The patch of protein surface at issue here poses a mixed chemical problem. On the Core-2/I-Branching enzyme from Ancylostoma, a short helical stretch displays glutamate and arginine close together, then runs into a loop where prolines and leucines alternate with charged residues. An antibody Fv has to cover the greasy parts while accommodating charges of both signs. All structures and binding effects described here are inferred by computation, and none has been observed in an experiment.

The target sequence, possibly a single domain of the enzyme: MCSTFAGYMRVGRESLARAPAKEVQQTEYVQKITKNRTKLISRDIDMSCEGLRSRILPPKELKPLKPFSVAYARIVYEGYEFIEDELRSGYHPQNFFCYSVDSKANDEFNRRIEALQKCFPNVLITKARFDINRFGLFMNHAYYECFKLLADKPGWGYLILMQVRLALQ

The starting Fv: VH: EVQLQQSGPELVKPGASVKMSCKASGYTFTDYYMHWVKQKPGQGLEWIGYIDPDDGDTKYNEKFKGKATLTSDKSSSTAYMELSSLASEDSAVYYCARQTSRGSFDYWGQGTLVTVSA VL: NIMMTQSPSSLAVSAGEKVTMSCKSSQSVYSSLYKQNYLAWYQQKPGQSPKLLIYWASEQASGVPDRFTGSGSGTDFTLTISSVQAEDLAVYYCHQSVDGPTFGGGTKLEIK

In silico complex, binder last:
């Protein structure tokens, strides 16, 4: 699925329980980015739980999701502020948000993304790191690490495999 | 820089009504519930009710139905509470407070003192 | 209505001492949606409005000194001040917000 991946793939929870990692749909990781987005600048932002919750949590309580919630998996390695903004805009406490961190992520990115897991019980960060190249090598392994974290989490009925965040050239 | 600035003290006679204000700044007024809380001198805190400034929806403690009326004005970012048929037991400090999805009241106004003179 | 019972009603301690105060609810204050106890602690100094110290039973609000800690779950909750300072003279209130907000009666802390 070169450049045609629509930013997600939906997989039913029951299908994941029977499917081995190699049967998770492999998506071509490479998106050709020709836009001027090369300056993802890390800012000095408050990474304490109070700072994160103030920025990410909705202002008012949300209504319960019925009949089930959704889990998300995304492969990430840079652009923390974009990832946080995405989490904020789609946040629901019944949903799960799993980030599979590519081995290319630097120490600052790792520190920031891992802080989310500390402050939000529905945010999960993988421990295994894979180097996912432009041809999608190890992509299914990276998503499978999220499946393993999500397998014992209650309430979700679908897993959405989100498009991988790419370095901009 | 979130601030809730309440109107000044009121000295009123029994049977009268009073309307107090709570002006919000430093945040998007319609995104948060606004609560009102009563505190008699030397006593604890008692919840009155809330308003959702986005749609004007309200909920009251049963004890204050018919006593308190909550309104708001989006254009001025101001919440209002009117107390009717005032009696000596209505003498108190009245607070406005903002509620987050975490359930807590993270910012409070400075309070409005209402004194009902006999 | 969920009743909130605080104890003791007052206590006096010397600066530097550890203080523990209790809050009990008549029913669970757990929100199944956010999977958190909707239990908060407020500090009210003389002549001031309440200030949020703790939310979700154990999480410090912004700018709250580390000496203030909350603990507990279900119906039994505790606020602990590890080393009391002179400026901690206040009444402390617990508060549930899972079902129609209610406050405890308060615990008055005095510094000898």
């Amino acid at each position: 699925m070169c450049s045609t991946f629509a930013g997600y793939m939906r997989v039913g929870r029951e299908s994941l329980a029977r499917a081995p990692a190699k049967e998770v749909q492999q998506t071509e990781y490479v998106q050709k980015i020709t836009k001027n987005r090369t300056k993802l600048i890390s800012r000095d932002i408050d990474m304490s739980c109070e700072g994160l919750r103030s920025r990410i949590l909705p202002p008012k309580e949300l209504k319960p999701l019925k009949p089930f919630s959704v889990a998300y998996a995304r492969i990430v390695y840079e652009g923390y502020e974009f990832i946080e903004d995405e989490l904020r805009s789609g946040y629901h406490p019944q949903n799960f948000f799993c980030y599979s961190v590519d081995s290319k992520a630097n120490d600052e990115f790792n520190r920031r993304i891992e802080a989310l897991q500390k402050c939000f019980p529905n945010v999960l960060i993988t421990k295994a790191r894979f180097d996912i190249n432009r041809f999608g090598l190890f992509m299914n392994h990276a998503y499978y690490e999220c499946f393993k974290l999500l397998a014992d989490k209650p309430g979700w009925g679908y897993l959405i495999l989100m498009q991988v965040r790419l370095a901009l050239q | 820089e979130v601030q809730l600035q309440q109107s000044g003290p009121e000295l009123v006679k029994p049977g009268a009504s009073v309307k107090m204000s709570c002006k919000a700044s430093g945040y998007t007024f319609t995104d948060y519930y606004m609560h009102w809380v009563k505190q008699k001198p030397g006593q604890g805190l008692e919840w009155i009710g809330y308003i959702d400034p986005d749609d004007g929806d309200t909920k009251y403690n049963e004890k204050f139905k018919g006593k308190a009326t909550l309104t708001s004005d989006k254009s001025s970012s101001t919440a209002y509470m009117e107390l009717s048929s005032l009696a000596s037991e209505d003498s108190a400090v009245y607070y406005c407070a903002r509620q987050t999805s975490r359930g807590s009241f993270d910012y409070w106004g400075q309070g409005t003192l209402v004194t009902v003179s006999a | 209505n969920i009743m909130m019972t605080q104890s003791p009603s007052s206590l006096a301690v010397s600066a530097g001492e550890k203080v523990t105060m209790s809050c009990k609810s008549s029913q669970s204050v757990y929100s199944s949606l956010y999977k958190q106890n909707y239990l908060a602690w407020y500090q009210q100094k003389p002549g001031q409005s309440p200030k949020l110290l703790i939310y979700w039973a154990s999480e410090q609000a912004s700018g709250v000194p580390d000496r203030f800690t909350g603990s507990g779950s279900g119906t039994d909750f505790t606020l602990t001040i590890s080393s009391v300072q002179a400026e901690d003279l206040a009444v402390y209130y617990c508060h549930q917000s899972v079902d129609g907000p209610t406050f405890g009666g308060g615990t008055k802390l005095e510094i000898k």

Residues are numbered sequentially along each chain, not by an antibody scheme. Those labelled heavy or light belong to the Fv, and all others to the target. Each variant is built on and compared with the parent sequence, meaning the best design so far.

## Variant 1: heavy D31E/light Y34F

Heavy Asp31 in CDR-H1 rests against target Pro59, and light Tyr34 in CDR-L1 lies against Glu61 and Pro93. Predicted affinity falls sharply. The variant has no reliable modelled binding mode, so it is unclear whether the longer acid or the missing hydroxyl matters more.

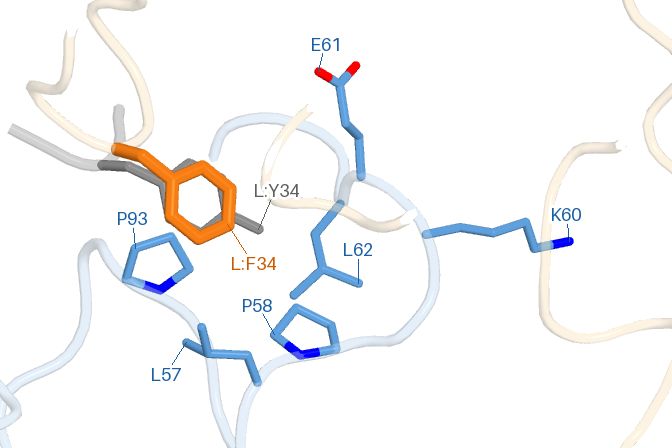
Light Y34F near target Glu61, Leu62 and Pro93, with the old side chain in gray, the new one in orange and target residues in blue. Here and below, any dashes link polar atoms that lie close in one sampled model; some don't hold up in repeat predictions, and the text doesn't count them.

## Variant 2: heavy R102G/light Y55G

Heavy Arg102 in CDR-H3 forms a salt bridge with Glu50 and touches Leu57. Light Tyr55, a framework residue, hydrogen-bonds to Glu50 and Arg53. Replacing both with glycine is expected to hurt. The complex becomes uncertain, plausibly because two side chains that hold the target helix vanish together.

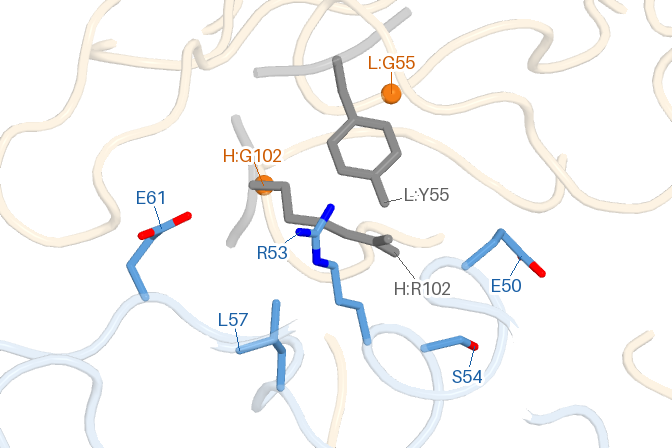
Heavy R102G/light Y55G beside target Glu50, Arg53, Ser54 and Leu57.

## Variant 3: heavy R102F/light E59D

Heavy Arg102, the partner of Glu50, becomes aromatic, while light Glu59 in CDR-L2, which pairs with Arg53, is shortened. This variant outperforms in silico and becomes the parent sequence.

Heavy Phe102 gives up the salt bridge but lies against Leu57 and Arg53, and light Asp59 keeps its ion pair. Elsewhere, light Tyr34 gains a hydrogen bond to the Leu62 backbone, and heavy Ser101 shifts its packing toward Pro59. Nonpolar contact may compensate for the lost charge, though neither mutation can be credited alone.

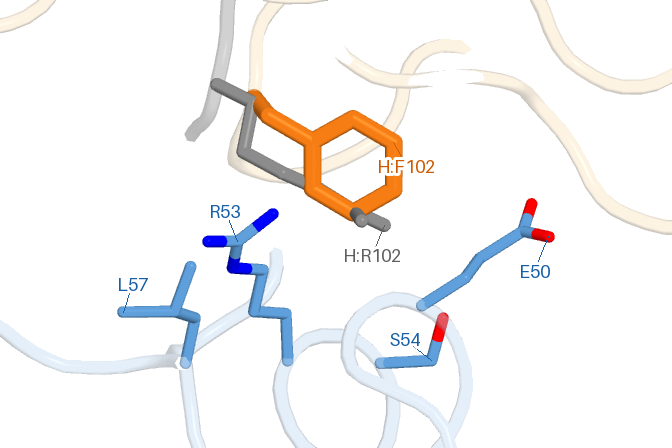
Heavy R102F with target Glu50, Arg53, Ser54 and Leu57.

## Variant 4: heavy T30S/light Y34R

Heavy Thr30 hydrogen-bonds to Lys60 through its backbone, and light Tyr34 touches Pro93 and bonds to the Leu62 backbone. The pair is expected to hurt badly, and no dependable complex emerges. Serine could keep a backbone bond, so suspicion leans toward placing an arginine near the positive Lys60.

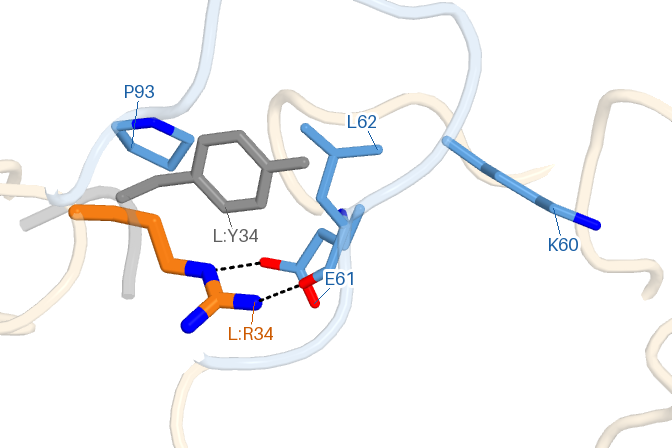
Light Y34R among target Lys60, Glu61, Leu62 and Pro93.

## Variant 5: light L33F/S62G

Light Leu33 nestles against Leu62, Pro93 and Gln94, while the backbone of light Ser62 bonds to Glu50. The variant underperforms in silico by a wide margin, with its placement unresolved. A rigid ring may not fit where leucine does, or glycine may loosen the neighboring loop.

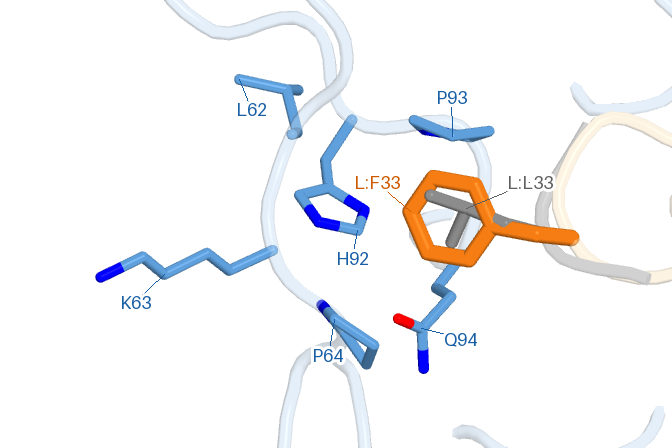
Light L33F near target Leu62, Pro64, His92, Pro93 and Gln94.

## Variant 6: heavy T100I/light Y34F

Heavy Thr100 only grazes Pro59, and light Tyr34 contacts Pro93 and the Leu62 backbone. Predicted affinity drops steeply, leaving no trustworthy structure. Phenylalanine cannot make the tyrosine's side-chain hydrogen bond, but Y34F also features in variant 1, whose parent lacks that bond, so this is at best a partial explanation.

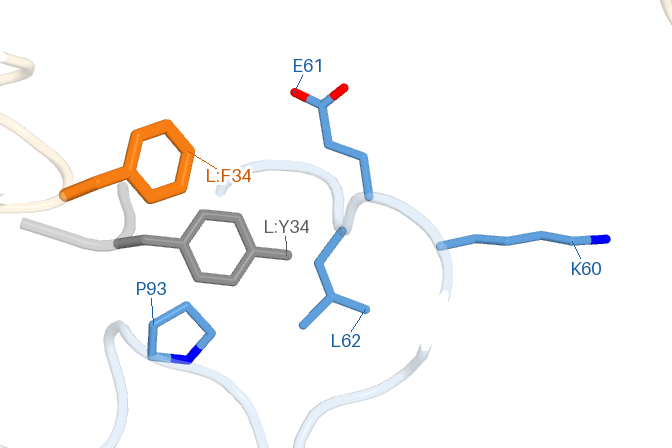
Light Y34F, with the variant laid onto the earlier design's pose, beside target Glu61, Leu62 and Pro93.

## Variant 7: heavy D52E/light S62H

Heavy Asp52 in CDR-H2 forms a salt bridge with Lys60, and light Ser62 has its backbone bond to Glu50. Enlarging both is expected to hurt considerably. The modelled complex is too uncertain to read, although an extra methylene could misplace the acid relative to the lysine.

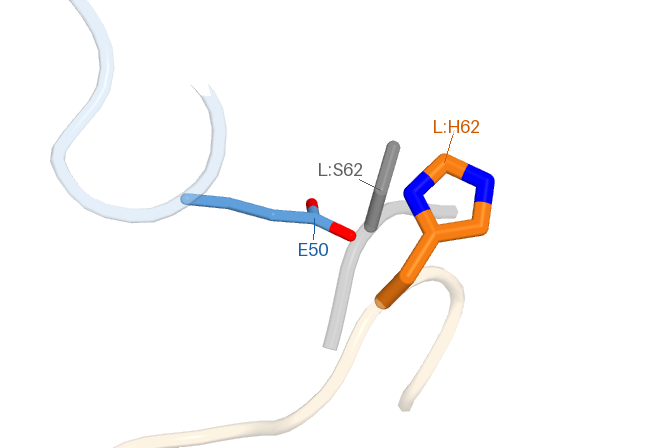
Light S62H next to target Glu50.

## Variant 8: light D59E/P101N

Light Asp59, paired with Arg53, reverts to glutamate. Light Pro101 in CDR-L3, which has no stable target contact, becomes asparagine. Predicted affinity falls a long way, and the Fv finds no clear position. Glutamate reaches Arg53 in the starting design, so a change in CDR-L3 shape is a possible cause, though untested alone.

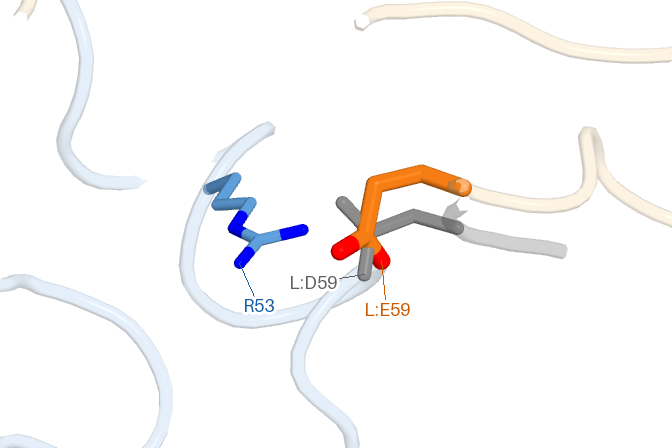
Light D59E facing target Arg53.

## Variant 9: heavy D31M/S101F

Heavy Asp31 now just brushes Pro59 and Lys60. Heavy Ser101 sits against Leu57 and Pro59, with a backbone-to-backbone hydrogen bond to the latter. In silico, the variant underperforms severely and yields no credible binding geometry. A phenyl ring probably lacks room where the two backbones approach so closely.

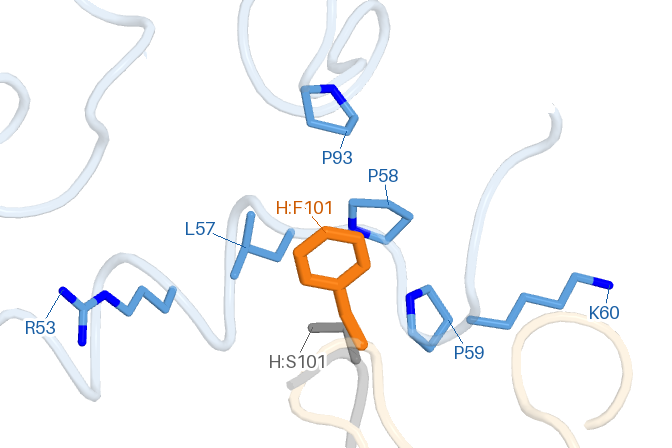
Heavy S101F against target Leu57, Pro58, Pro59 and Lys60.

## Variant 10: heavy Q99R/F102R

Heavy Gln99 makes no lasting contact with the target, while heavy Phe102 covers Arg53 and Leu57. With arginine at both positions, predicted affinity rises, and this becomes the parent sequence.

Heavy Arg99 forms a new salt bridge with Glu61. Heavy Arg102 recovers the one with Glu50 while still contacting Arg53 and Leu57, and heavy Ser101 settles back against Pro58, Lys60 and Glu61. Arginine seems to suit this surface because its long stem can pack while its tip reaches an acid. How the gain divides between the mutations is unknown.

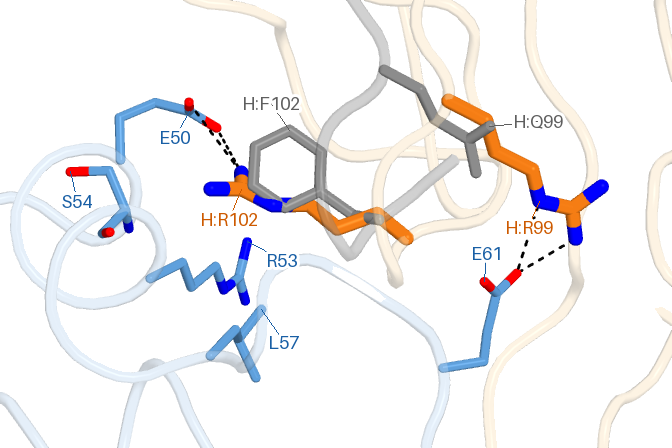
Heavy Q99R/F102R with target Glu50, Arg53, Leu57 and Glu61.

## Variant 11: light Q36L/S62N

Both old residues are peripheral, with light Gln36 skimming Pro121 and light Ser62 skimming Glu50. The variant underperforms in silico. Light Leu36 does pack against Pro121, but light Asn62 makes no steady contact and heavy Ser101 loses touch with Glu61. An added hydrophobic contact at the rim apparently does not offset the other changes.

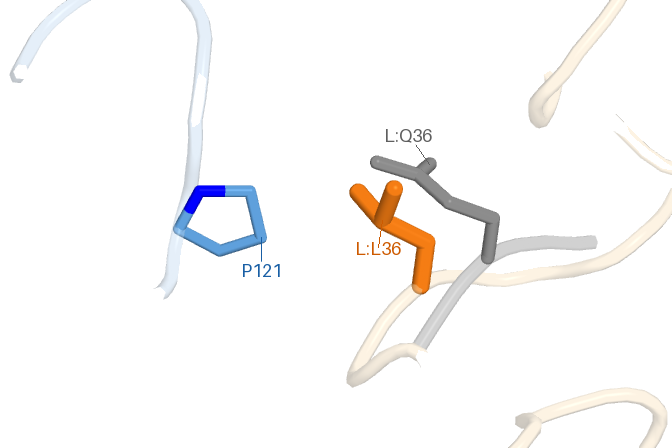
Light Q36L beside target Pro121.

## Variant 12: heavy D52S/light S62H

These mutations replace heavy Asp52, the ionic partner of Lys60, and light Ser62, at the edge of Glu50. Predicted affinity is essentially unchanged, so the parent sequence stays.

Heavy Ser52 hydrogen-bonds to Lys60 and light His62 leans on Glu50, while heavy Thr30 loses its bond to Lys60. A short polar group may be enough for this lysine. Tolerance of histidine here also points toward D52E as the trouble in variant 7, although the parents differ.

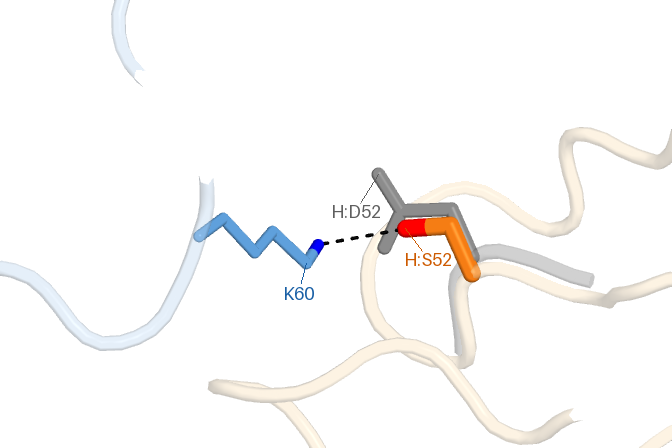
Heavy D52S facing target Lys60.

## Variant 13: light Y34T/Y38L

Light Tyr34 touches Glu61 and Pro93 and bonds to the Leu62 backbone, whereas light Tyr38 has only marginal contact with Glu61. The variant performs about level with the parent in silico and is not kept.

Light Thr34 hardly reaches Pro93 and Pro121, and light Leu38 has no regular partner. Light Lys35 picks up Phe96, which may compensate. Tyrosine at light 34 thus appears dispensable in this background, and the contacts do not explain why threonine fares so differently from the earlier replacements, each of which had a different companion mutation and parent.

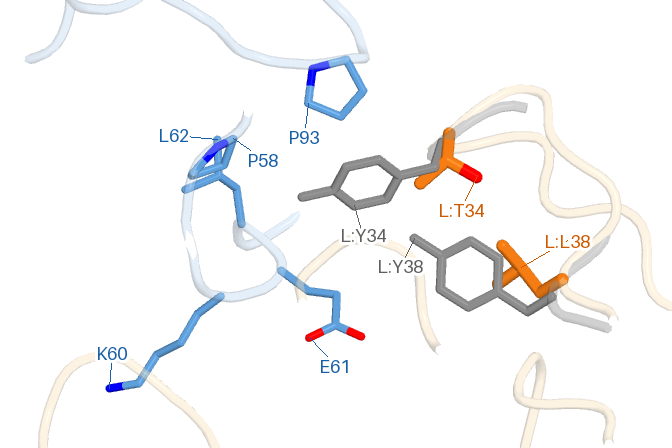
Light Y34T/Y38L near target Glu61, Leu62 and Pro93.

## Variant 14: light S31N/P101L

Neither light Ser31 in CDR-L1 nor light Pro101 in CDR-L3 consistently touches the target. The mutations are expected to help, and both pass into the parent sequence. The new side chains make no steady target contacts either, so the interface does not explain the gain. An indirect effect on loop shape is one possibility.

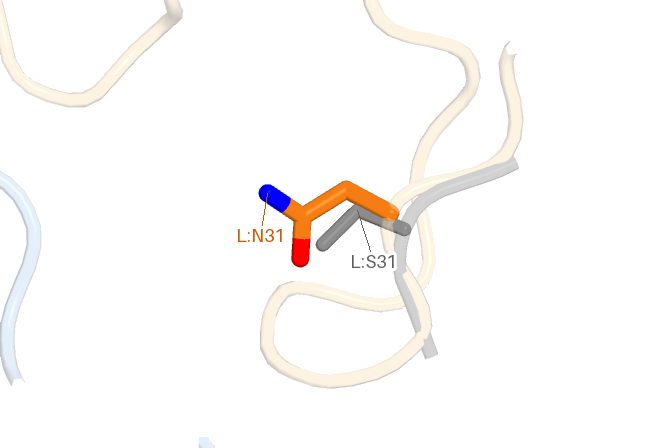
Light S31N, with no target residue close enough to be drawn.

## Variant 15: heavy S101N/light Y55D

Heavy Ser101 bonds to the backbones of Pro58 and Pro59, and light Tyr55 bonds to Glu50 and Arg53. Predicted affinity falls heavily.

Heavy Asn101 preserves the bonds to the loop, but light Asp55 loses contact with the helix. Heavy Arg102 also loses its hold on Glu50, Arg53 and Ser54. The damage centers on the helix, suggesting that a short acid cannot replace the tyrosine's reach and may be unwelcome near Glu50.

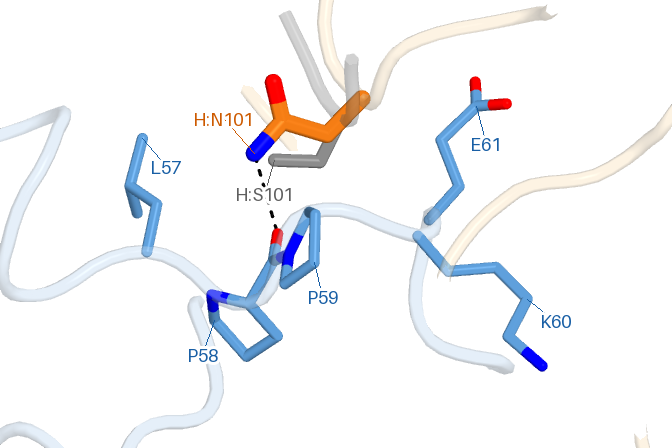
Heavy S101N along target Pro58, Pro59, Lys60 and Glu61.

## Variant 16: heavy Y33F/light Q60P

Heavy Tyr33 lies against Lys60, and light Gln60 glances off Glu50. The mutations are expected to make little difference, and the parent sequence is retained. Heavy Phe33 keeps the packing and light Pro60 stays marginal, so the ring seems to matter more to Lys60 than the hydroxyl does.

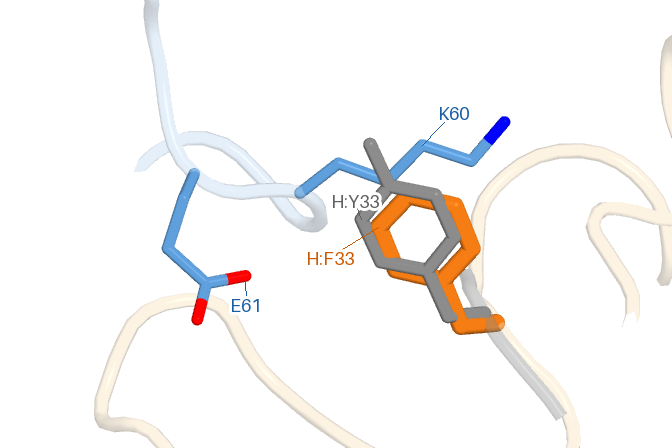
Heavy Y33F next to target Lys60 and Glu61.

## Variant 17: heavy Y32L/light Y55S

Heavy Tyr32 rests on Pro59, while light Tyr55 links to Glu50 and Arg53. This variant greatly underperforms in silico. Heavy Leu32 still meets Pro59, but light Ser55 no longer engages the helix, and heavy Asp31 and Ser101 lose some packing against the loop. Serine offers a hydroxyl, but probably too far away.

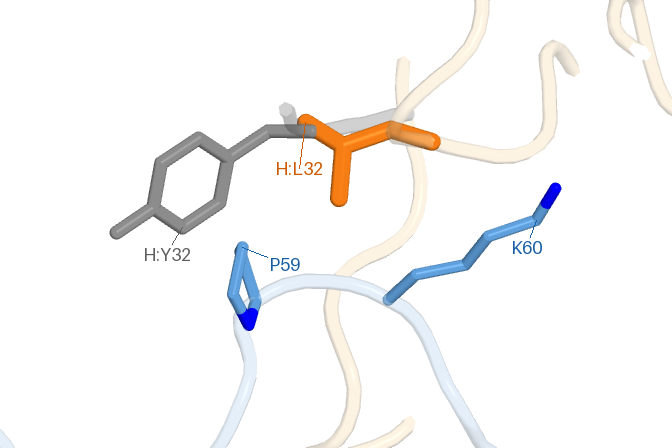
Heavy Y32L beside target Pro59 and Lys60.

## What this target wants

The best design overall is variant 14, which carries heavy Q99R and light S31N/E59D/P101L. Its predicted affinity is far above that of the start, and its interface is modelled with confidence.

Its sequence: VH: EVQLQQSGPELVKPGASVKMSCKASGYTFTDYYMHWVKQKPGQGLEWIGYIDPDDGDTKYNEKFKGKATLTSDKSSSTAYMELSSLASEDSAVYYCARRTSRGSFDYWGQGTLVTVSA VL: NIMMTQSPSSLAVSAGEKVTMSCKSSQSVYNSLYKQNYLAWYQQKPGQSPKLLIYWASDQASGVPDRFTGSGSGTDFTLTISSVQAEDLAVYYCHQSVDGLTFGGGTKLEIK

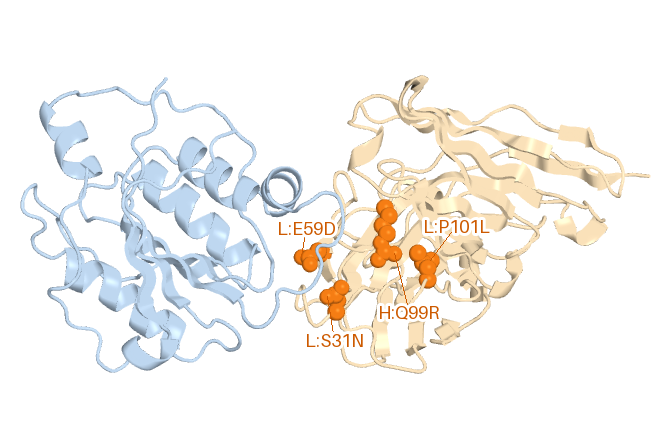
The whole final complex, with the target in pale blue, the binder in pale orange and side chains that differ from the start as orange spheres.

At the helix, the predictions favor arginine at heavy 102 for Glu50, though phenylalanine is workable, and an acid at light 59 for Arg53. Light Trp56 covers Arg53 and Leu57. Light Tyr55 looks worth keeping, since every variant that shortens it is predicted to bind less well, although each has a second mutation.

Along the loop, they favor arginine at heavy 99 for Glu61, a small residue at heavy 101 beside the target backbone, and aromatic rings at heavy 32 and 33 for Pro59 and Lys60. Heavy 52 suits a short acidic or polar side chain. Light Leu33 and Tyr34 cover the region around Pro93, with some latitude at the tyrosine.

With the caveat that all mutations come in pairs, the predictions argue against phenylalanine at heavy 101 or light 33, phenylalanine or arginine at light 34, a longer acid at heavy 52, and any loss of reach at light 55.